Edits to a minibinder against Dscam2

The starting design was an 85-residue minibinder modelled against a segment of Down syndrome cell adhesion molecule-like protein Dscam2, from Entelegynae. All structures and outcomes described here were computed, and remain predictions untested by experiment.

Target sequence: MMNDIEPIRVSVFPSELQLDVGKTANFNCSIHGTPVGSVTWKKDMRLLSANQRAVFPTPTSLQVRQVKRQDSGIYQCFVNRDEFSAQASSRLIIGDLAPKMKMSFPEKIVRSGSYVSLVCVASANPAPEIKWFLDGIWPVSTRPGTLVSTYLSSNGDVISYLNFTSVDVSDSGLYQCEAFNEAGSVKHARRLNVFGQLFIRPLNNLTALADSRFSVSCPFGGFPFDSISWKRGM

Starting binder sequence: MIIEILLYSKSKKYEVESVSFNKKKKELWVFVFDKENGEITKFRGNIKEFIKKLKKKNKKGKPIAYLDEKGRVYLKYDDESFLLE

In silico complex, binder last:
């Protein structure tokens, strides 16, 4: 006697999906023939389980929220019933580029009262955010006439200026711009040296555990200078 | 036994939608979707010997249900190719 059991057929919609970082991917596995209650999902040959970003809104659907670059790959649904197994797949493509610095600024030595402009230009996908630091501290502390301005250019580059209409000796220090997005970051740092009296930028009191590793930076300003040394017992 | 199979199509008109495997008969079905009219075509073959090759080989990659530009359907793995009907 011939067995007339029809094979189970499945399909995944969409069969291919391209998204930007941070979007939500929705996949639906349709089962044709005898009804089946649920499916199992794999990504790149590994079983998918529910987590904070991967959820199963229905027994036959998959949702990947807040997609990241590593979510790219092949998503498969699988059905098993009796002697049949069936499978279908979809490809997810996430397009990201980590930031790179296109333009930056050199070390500068200037007189008090000078106009100074520092620039960083970065390209990335998605467009990066740029932050400016003075001696490792964000945001930069500014006086009247000092301004950060950030623009998106027509070719997708992000341009950020740190402008001083009239620099002061207290503006001396190590300036850093950092460009970042979900895919990565890049940074650039150079000193702005303003002629004037040397000074040490104040340190906060710090607490360390006994016998632990401990490090401290010595921020300073003014120009010219020769050397910096530490003394214990402050 | 569950065999994970990648799906690949060279055709602009057709795509490999899915596969179904009968574990008892060792029979593979490949379903092909016509993107222009929505019709499904079925191809099948016995893959008993192909399964033996998969189990014996220490190979990288996965078998592929492959649809060529002329509408022929193959099961491919490594340098092996098996035409389905």
């Amino acid at each position: 006697m011939m067995n007339d059991i029809e094979p189970i057929r499945v399909s995944v919609f969409p069969s291919e999906l391209q998204l930007d970082v941070g979007k939500t991917a929705n996949f639906n596995c349709s089962i044709h023939g005898t009804p089946v209650g649920s499916v199992t999902w794999k990504k790149d040959m590994r079983l998918l389980s529910a987590n904070q970003r991967a959820v199963f809104p229905t027994p036959t659907s998959l949702q990947v929220r807040q997609v990241k670059r590593q979510d790219s790959g092949i998503y498969q649904c699988f059905v098993n019933r009796d002697e049949f197994s069936a499978q279908a797949s979809s490809r997810l493509i996430i397009g990201d580029l980590a930031p790179k610095m296109k333009m930056s600024f050199p070390e500068k030595i200037v007189r008090s009262g000078s106009y100074v402009s520092l620039v960083c230009v970065a390209s990335a996908n998605p467009a990066p955010e740029i932050k400016w630091f003075l001696d490792g501290i964000w945001p930069v502390s500014t006086r009247p006439g000092t301004l950060v301005s950030t623009y998106l250019s027509s070719n997708g580059d992000v341009i950020s200026y740190l402008n001083f209409t009239s620099v002061d000796v207290s503006d001396s220090g190590l300036y850093q711009c950092e460009a970042f997005n979900e895919a990565g970051s890049v940074k650039h740092a150079r000193r702005l040296n303003v002629f004037g009296q040397l000074f040490i930028r104040p340190l906060n009191n710090l607490t360390a555990l006994a016998d632990s590793r401990f490090s401290v930076s010595c921020p300073f300003g003014g120009f010219p200078f020769d050397s910096i040394s530490w003394k214990r017992g402050m | 036994m569950i065999i994970e199979i990648l799906l690949y199509s060279k055709s602009k008109k057709y795509e490999v939608e899915s596969v179904s495997f009968n574990k008892k008969k060792k029979e593979l079905w490949v379903f092909v979707f016509d993107k222009e009219n929505g019709e499904i075509t079925k191809f099948r073959g016995n893959i008993k010997e192909f399964i033996k090759k998969l189990k014996k080989k220490n190979k990288k990659g996965k078998p592929i249900a492959y649809l060529d530009e002329k509408g022929r359907v193959y099961l491919k793995y490594d340098d092996e190719s098996f035409l389905l009907e």

The binder's second strand lay alongside a target strand, with V19 and F21 forming backbone hydrogen bonds to target Q87 and S85. Its N-terminal loop rested against target K42, M45, F78 and N80, while binder E17 and K42 formed salt bridges with target R9 and E6, respectively. Each mutant was made from the running best and compared with it.

The first mutant, I5F+N22Y, changed a loop residue whose backbone bonded to target Q76 and Q87, and a second-strand residue that touched target F84. It was predicted to bind better and became the running best. F5 kept the backbone bonds, while Y22 added contact with target P7 and a hydrogen bond to the backbone of target I5. Extra buried surface may have helped, but neither edit could be credited alone.

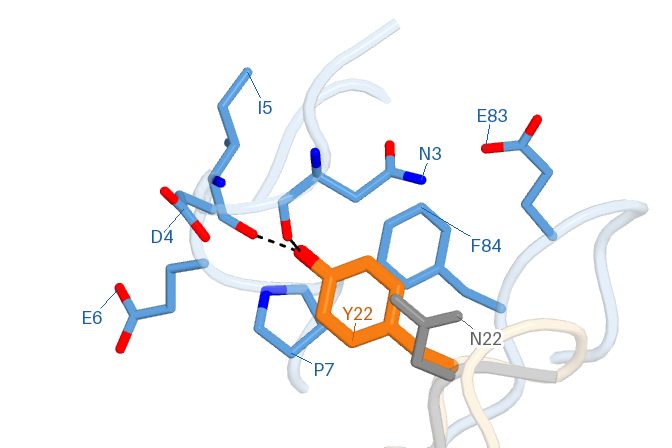
N22Y near target I5, P7 and F84, with the old binder laid onto the new pose; the old side chain is gray, the new one orange and target residues blue. Dashes in these pictures mark polar contacts in a single prediction; some don't hold up in repeat predictions, and the text doesn't count them.

Y22L then replaced that tyrosine, which had touched target I5, P7 and F84. The edit was expected to enhance affinity and was carried forward. Leucine retained only the P7 contact, suggesting that a compact nonpolar fit against the proline mattered more than the hydrogen bond.

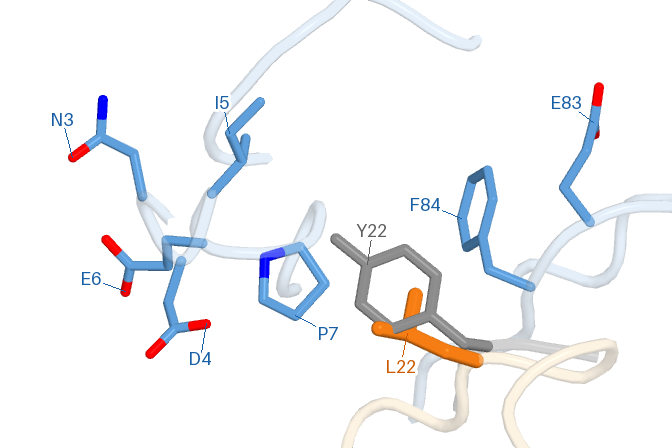
Y22L beside target I5, P7 and F84.

F5Y added a hydroxyl to the loop residue whose backbone bonded to target Q76 and Q87. Binding was predicted to diminish. Y5 only grazed those glutamines, and binder K35 lost a hydrogen bond to the backbone of target M101. The hydroxyl may have nudged the loop out of place.

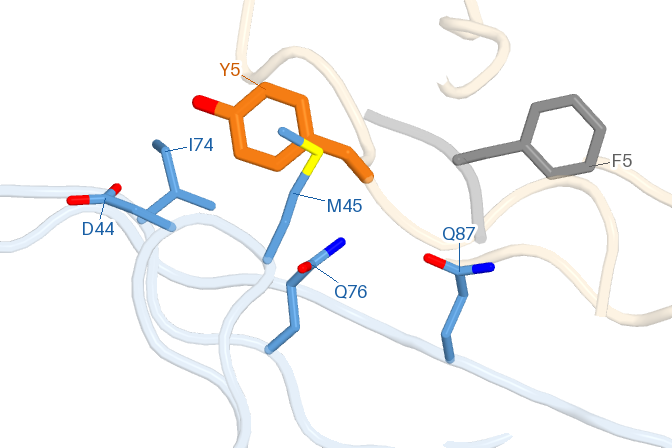
F5Y with target M45, I74, Q76 and Q87.

In the first strand, L7F altered a leucine resting on target A88. This mutant was predicted to bind worse. The ring met target Q87 instead, and binder S18 also lost touch with A88, so the larger side chain probably fitted poorly there.

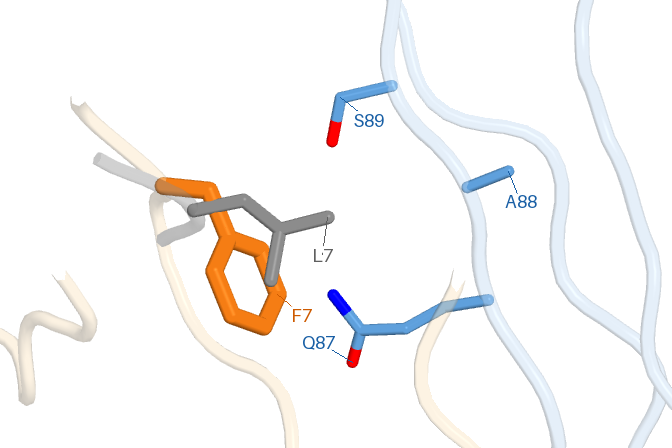
L7F next to target Q87, A88 and S89.

S18Y replaced a second-strand serine that touched target A88 and hydrogen-bonded to the backbone of target V10. It was expected to reduce affinity sharply. Tyrosine lay against target R9 and V10 without that bond, and binder E17 lost its contacts with target R9 and S11. The ring likely disrupted a closely fitted polar patch.

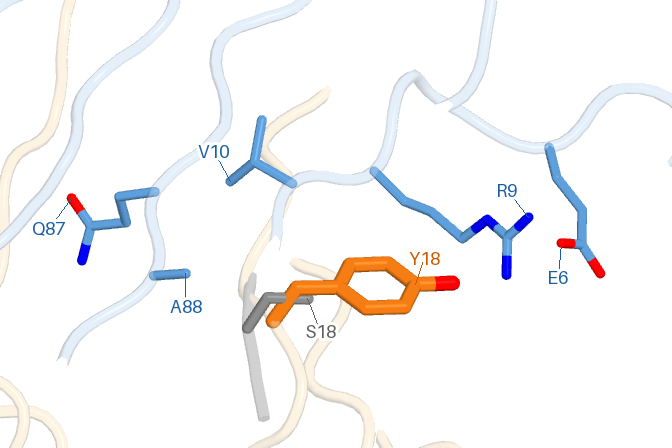
S18Y among target R9, V10 and A88.

The neighboring edit E17A removed the glutamate that paired with target R9 and touched target S11. The prediction was for worse binding. Alanine merely brushed target A88, and the lost charge pair was the likely cost.

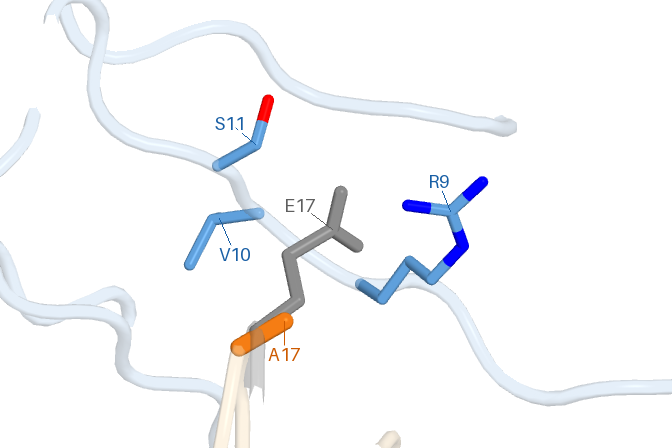
E17A alongside target R9, V10 and S11.

S18A+F31L changed the serine bonded to target V10 together with a third-strand phenylalanine covering target E6, P7 and R9. The pair was predicted to diminish binding greatly. A18 touched R9 but made no hydrogen bond, L31 hardly reached R9, and the salt bridge from binder E17 disappeared again. Either edit could have been responsible, although both substitutions at position 18 were consistent with a need for the serine hydroxyl.

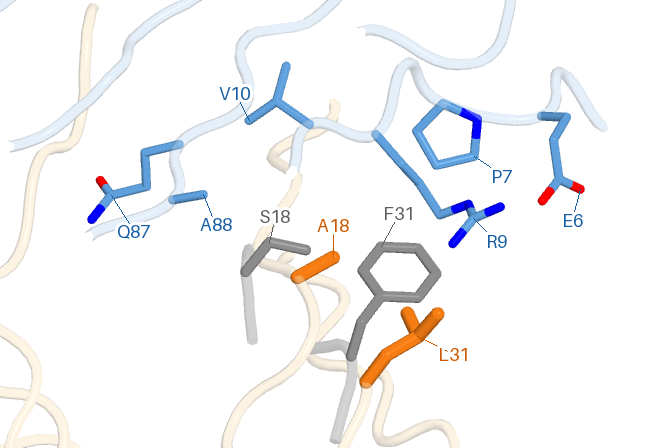
S18A+F31L with target E6, P7, R9 and V10.

L22F put an aromatic ring in place of the leucine against target P7. Affinity was expected to fall. Phenylalanine still touched P7, but binder F31 lost contact with target E6, perhaps because the rigid ring shifted the local fit.

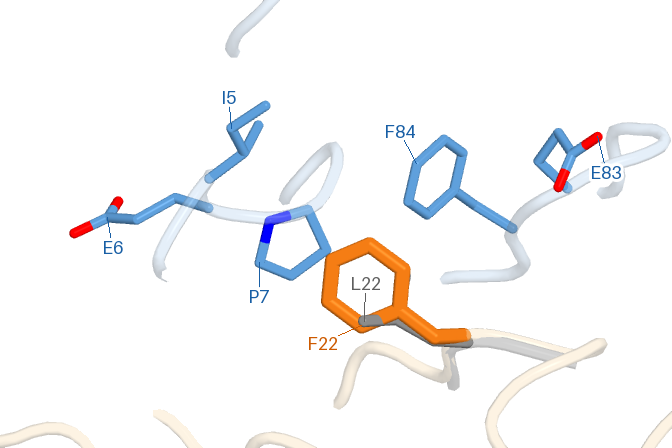
L22F near target E6, P7 and F84.

L7K+K23L altered the leucine on target A88 and a loop lysine that touched target E83 and F84 and hydrogen-bonded to target N80 and the R81 and E83 backbones. This mutant was predicted to bind far worse. The pose shifted, K7 met target S89, and L23 kept only the backbone bond to E83. Both the new charge and the lost polar contacts were plausible causes.

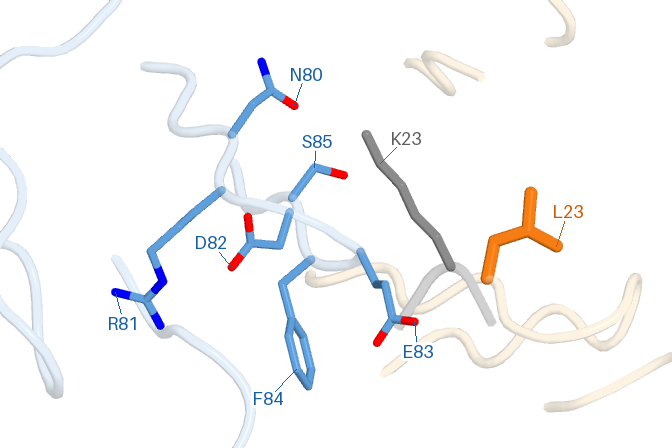
K23L with target N80, R81, E83 and F84.

K23D reversed the charge of the same lysine, again changing the contact with target N80, R81, E83 and F84. It was predicted to diminish binding. Aspartate kept only its E83 contacts, despite gains elsewhere by the binder's N-terminal loop. A short acidic side chain probably could not replace lysine's reach, and may have been repelled by target D82 and E83.

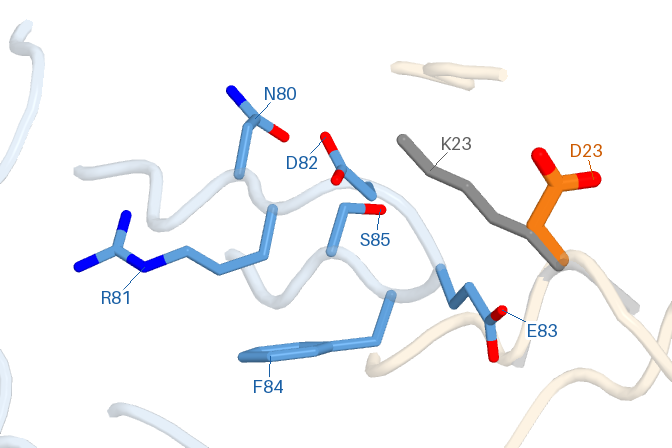
K23D among target N80, R81, D82, E83 and F84.

In the N-terminal loop, E4I replaced a glutamate that touched target F78 and formed a salt bridge with target K42. The edit was predicted to boost binding, and this mutant became the running best. Isoleucine lay against target K42 and M45, binder I3 regained a backbone bond to target Q87, and binder F5 settled against that glutamine. Nonpolar contact with methionine, and perhaps with the lysine's hydrocarbon stem, apparently outweighed the charge pair.

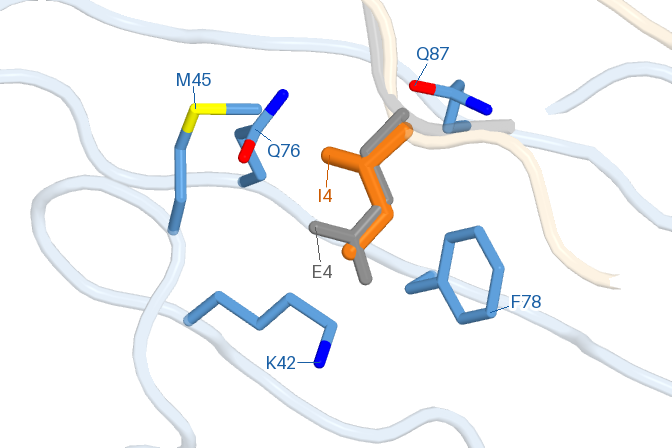
E4I beside target K42, M45 and F78.

S20F enlarged a second-strand serine that touched target P7 and hydrogen-bonded to the backbone of target I8. Predicted binding was far worse, and the mutant could not be placed reliably on the target. There was probably no room for a ring so close to the paired strands.

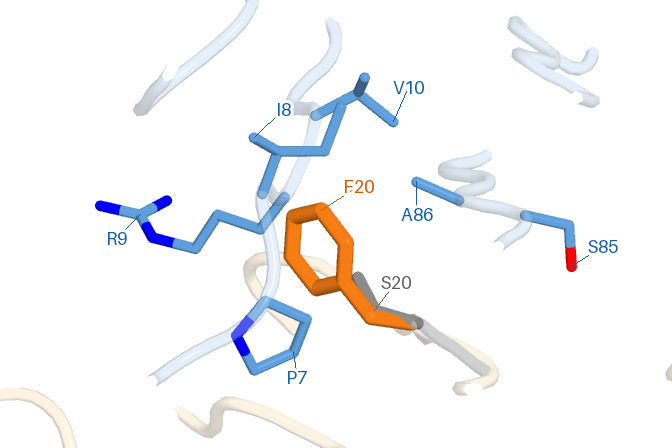
S20F near target P7, I8 and S85, with the mutant laid onto the earlier design's pose.

L22Y returned tyrosine to the position facing target P7, now with I4 present. It was expected to reduce affinity substantially. Y22 touched P7 and again bonded to the backbone of target I5, so the contacts did not explain the size of the loss. The direction agreed with the earlier preference for leucine over aromatic rings.

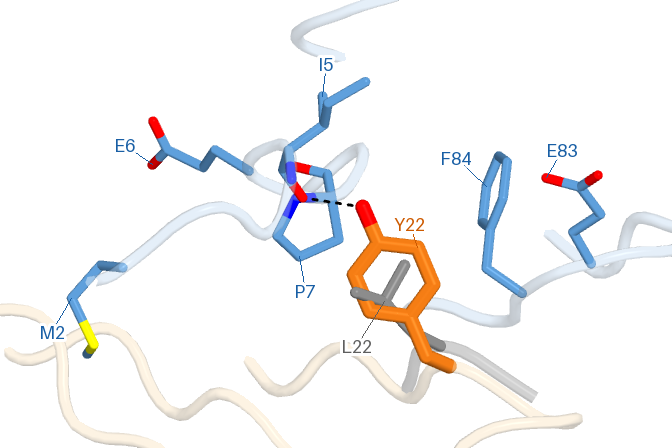
L22Y with target I5, P7 and F84.

I3V+E36Y changed a loop isoleucine whose backbone bonded to target Q87, and a loop glutamate that touched target H188 and paired with target R190. The mutant was predicted to bind worse. V3 kept its bond, but Y36 found no lasting partner and binder L7 left target A88. The missing salt bridge was a plausible cause, though the edits were not tested separately.

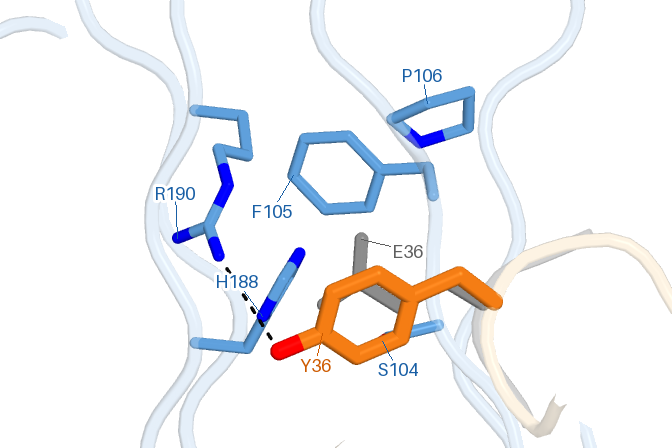
E36Y near target F105, H188 and R190.

Y14L replaced a second-strand tyrosine that made no consistent contact with the target. Binding was predicted to diminish severely, and no dependable pose emerged. Interface contacts offered no explanation; the tyrosine may have supported the binder's own fold.

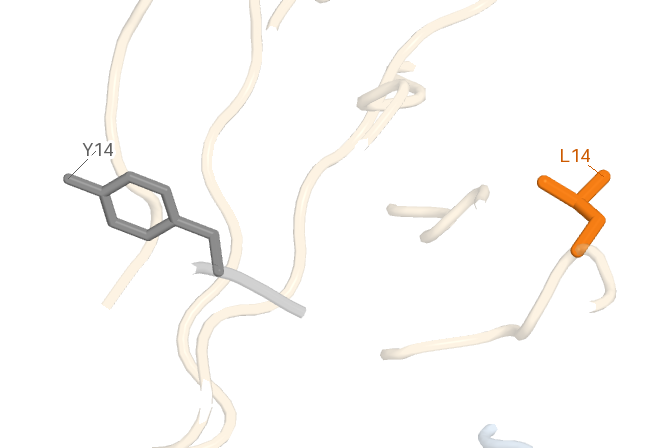
Y14L with the mutant laid onto the earlier design's pose and no target residue close enough to be drawn.

K62H altered a loop lysine resting against target M45. Predicted affinity was essentially unchanged, and the edit was not kept. Histidine touched the same methionine, suggesting that this contact did not depend on lysine's charge.

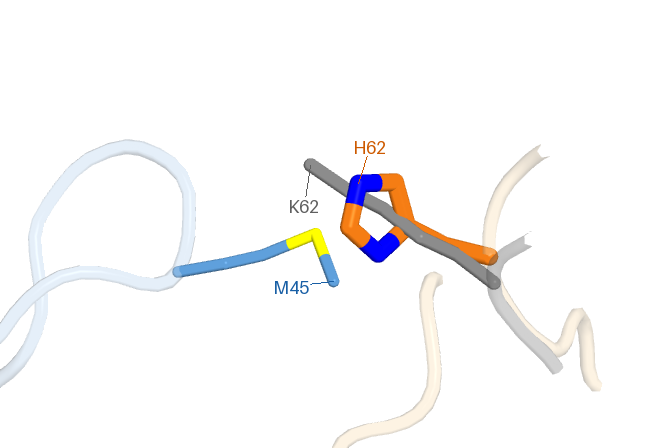
K62H next to target M45.

The best design overall carried E4I+I5F+N22L relative to the start. It was predicted to bind far better than the starting design, with a confidently modelled interface.

Final binder sequence: MIIIFLLYSKSKKYEVESVSFLKKKKELWVFVFDKENGEITKFRGNIKEFIKKLKKKNKKGKPIAYLDEKGRVYLKYDDESFLLE

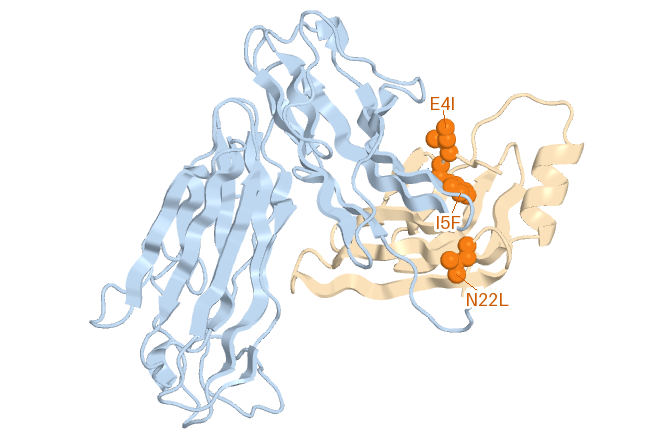
The final complex, with the target pale blue, the binder pale orange and the side chains that differ from the start shown as orange spheres.

Taken together, the predictions favored a binder that paired its backbone with target S85 and Q87 through positions 21 and 19, flanked by serines at 18 and 20 bonding to the backbones of target V10 and I8. They favored nonpolar side chains nearby: isoleucine at 4 against target K42 and M45, phenylalanine over tyrosine at 5, leucine at 7 against target A88, and leucine at 22 against target P7. The preferred charges were glutamate at 17 for target R9 and lysine at 23 for the target loop spanning N80 to E83. Evidence for keeping binder F31 and E36 was weaker, since each changed only alongside another edit.

The predictions argued against aromatic rings at binder positions 7, 18, 20 and 22, an acid at 23, and leucine in place of Y14, even though that tyrosine lay outside the interface.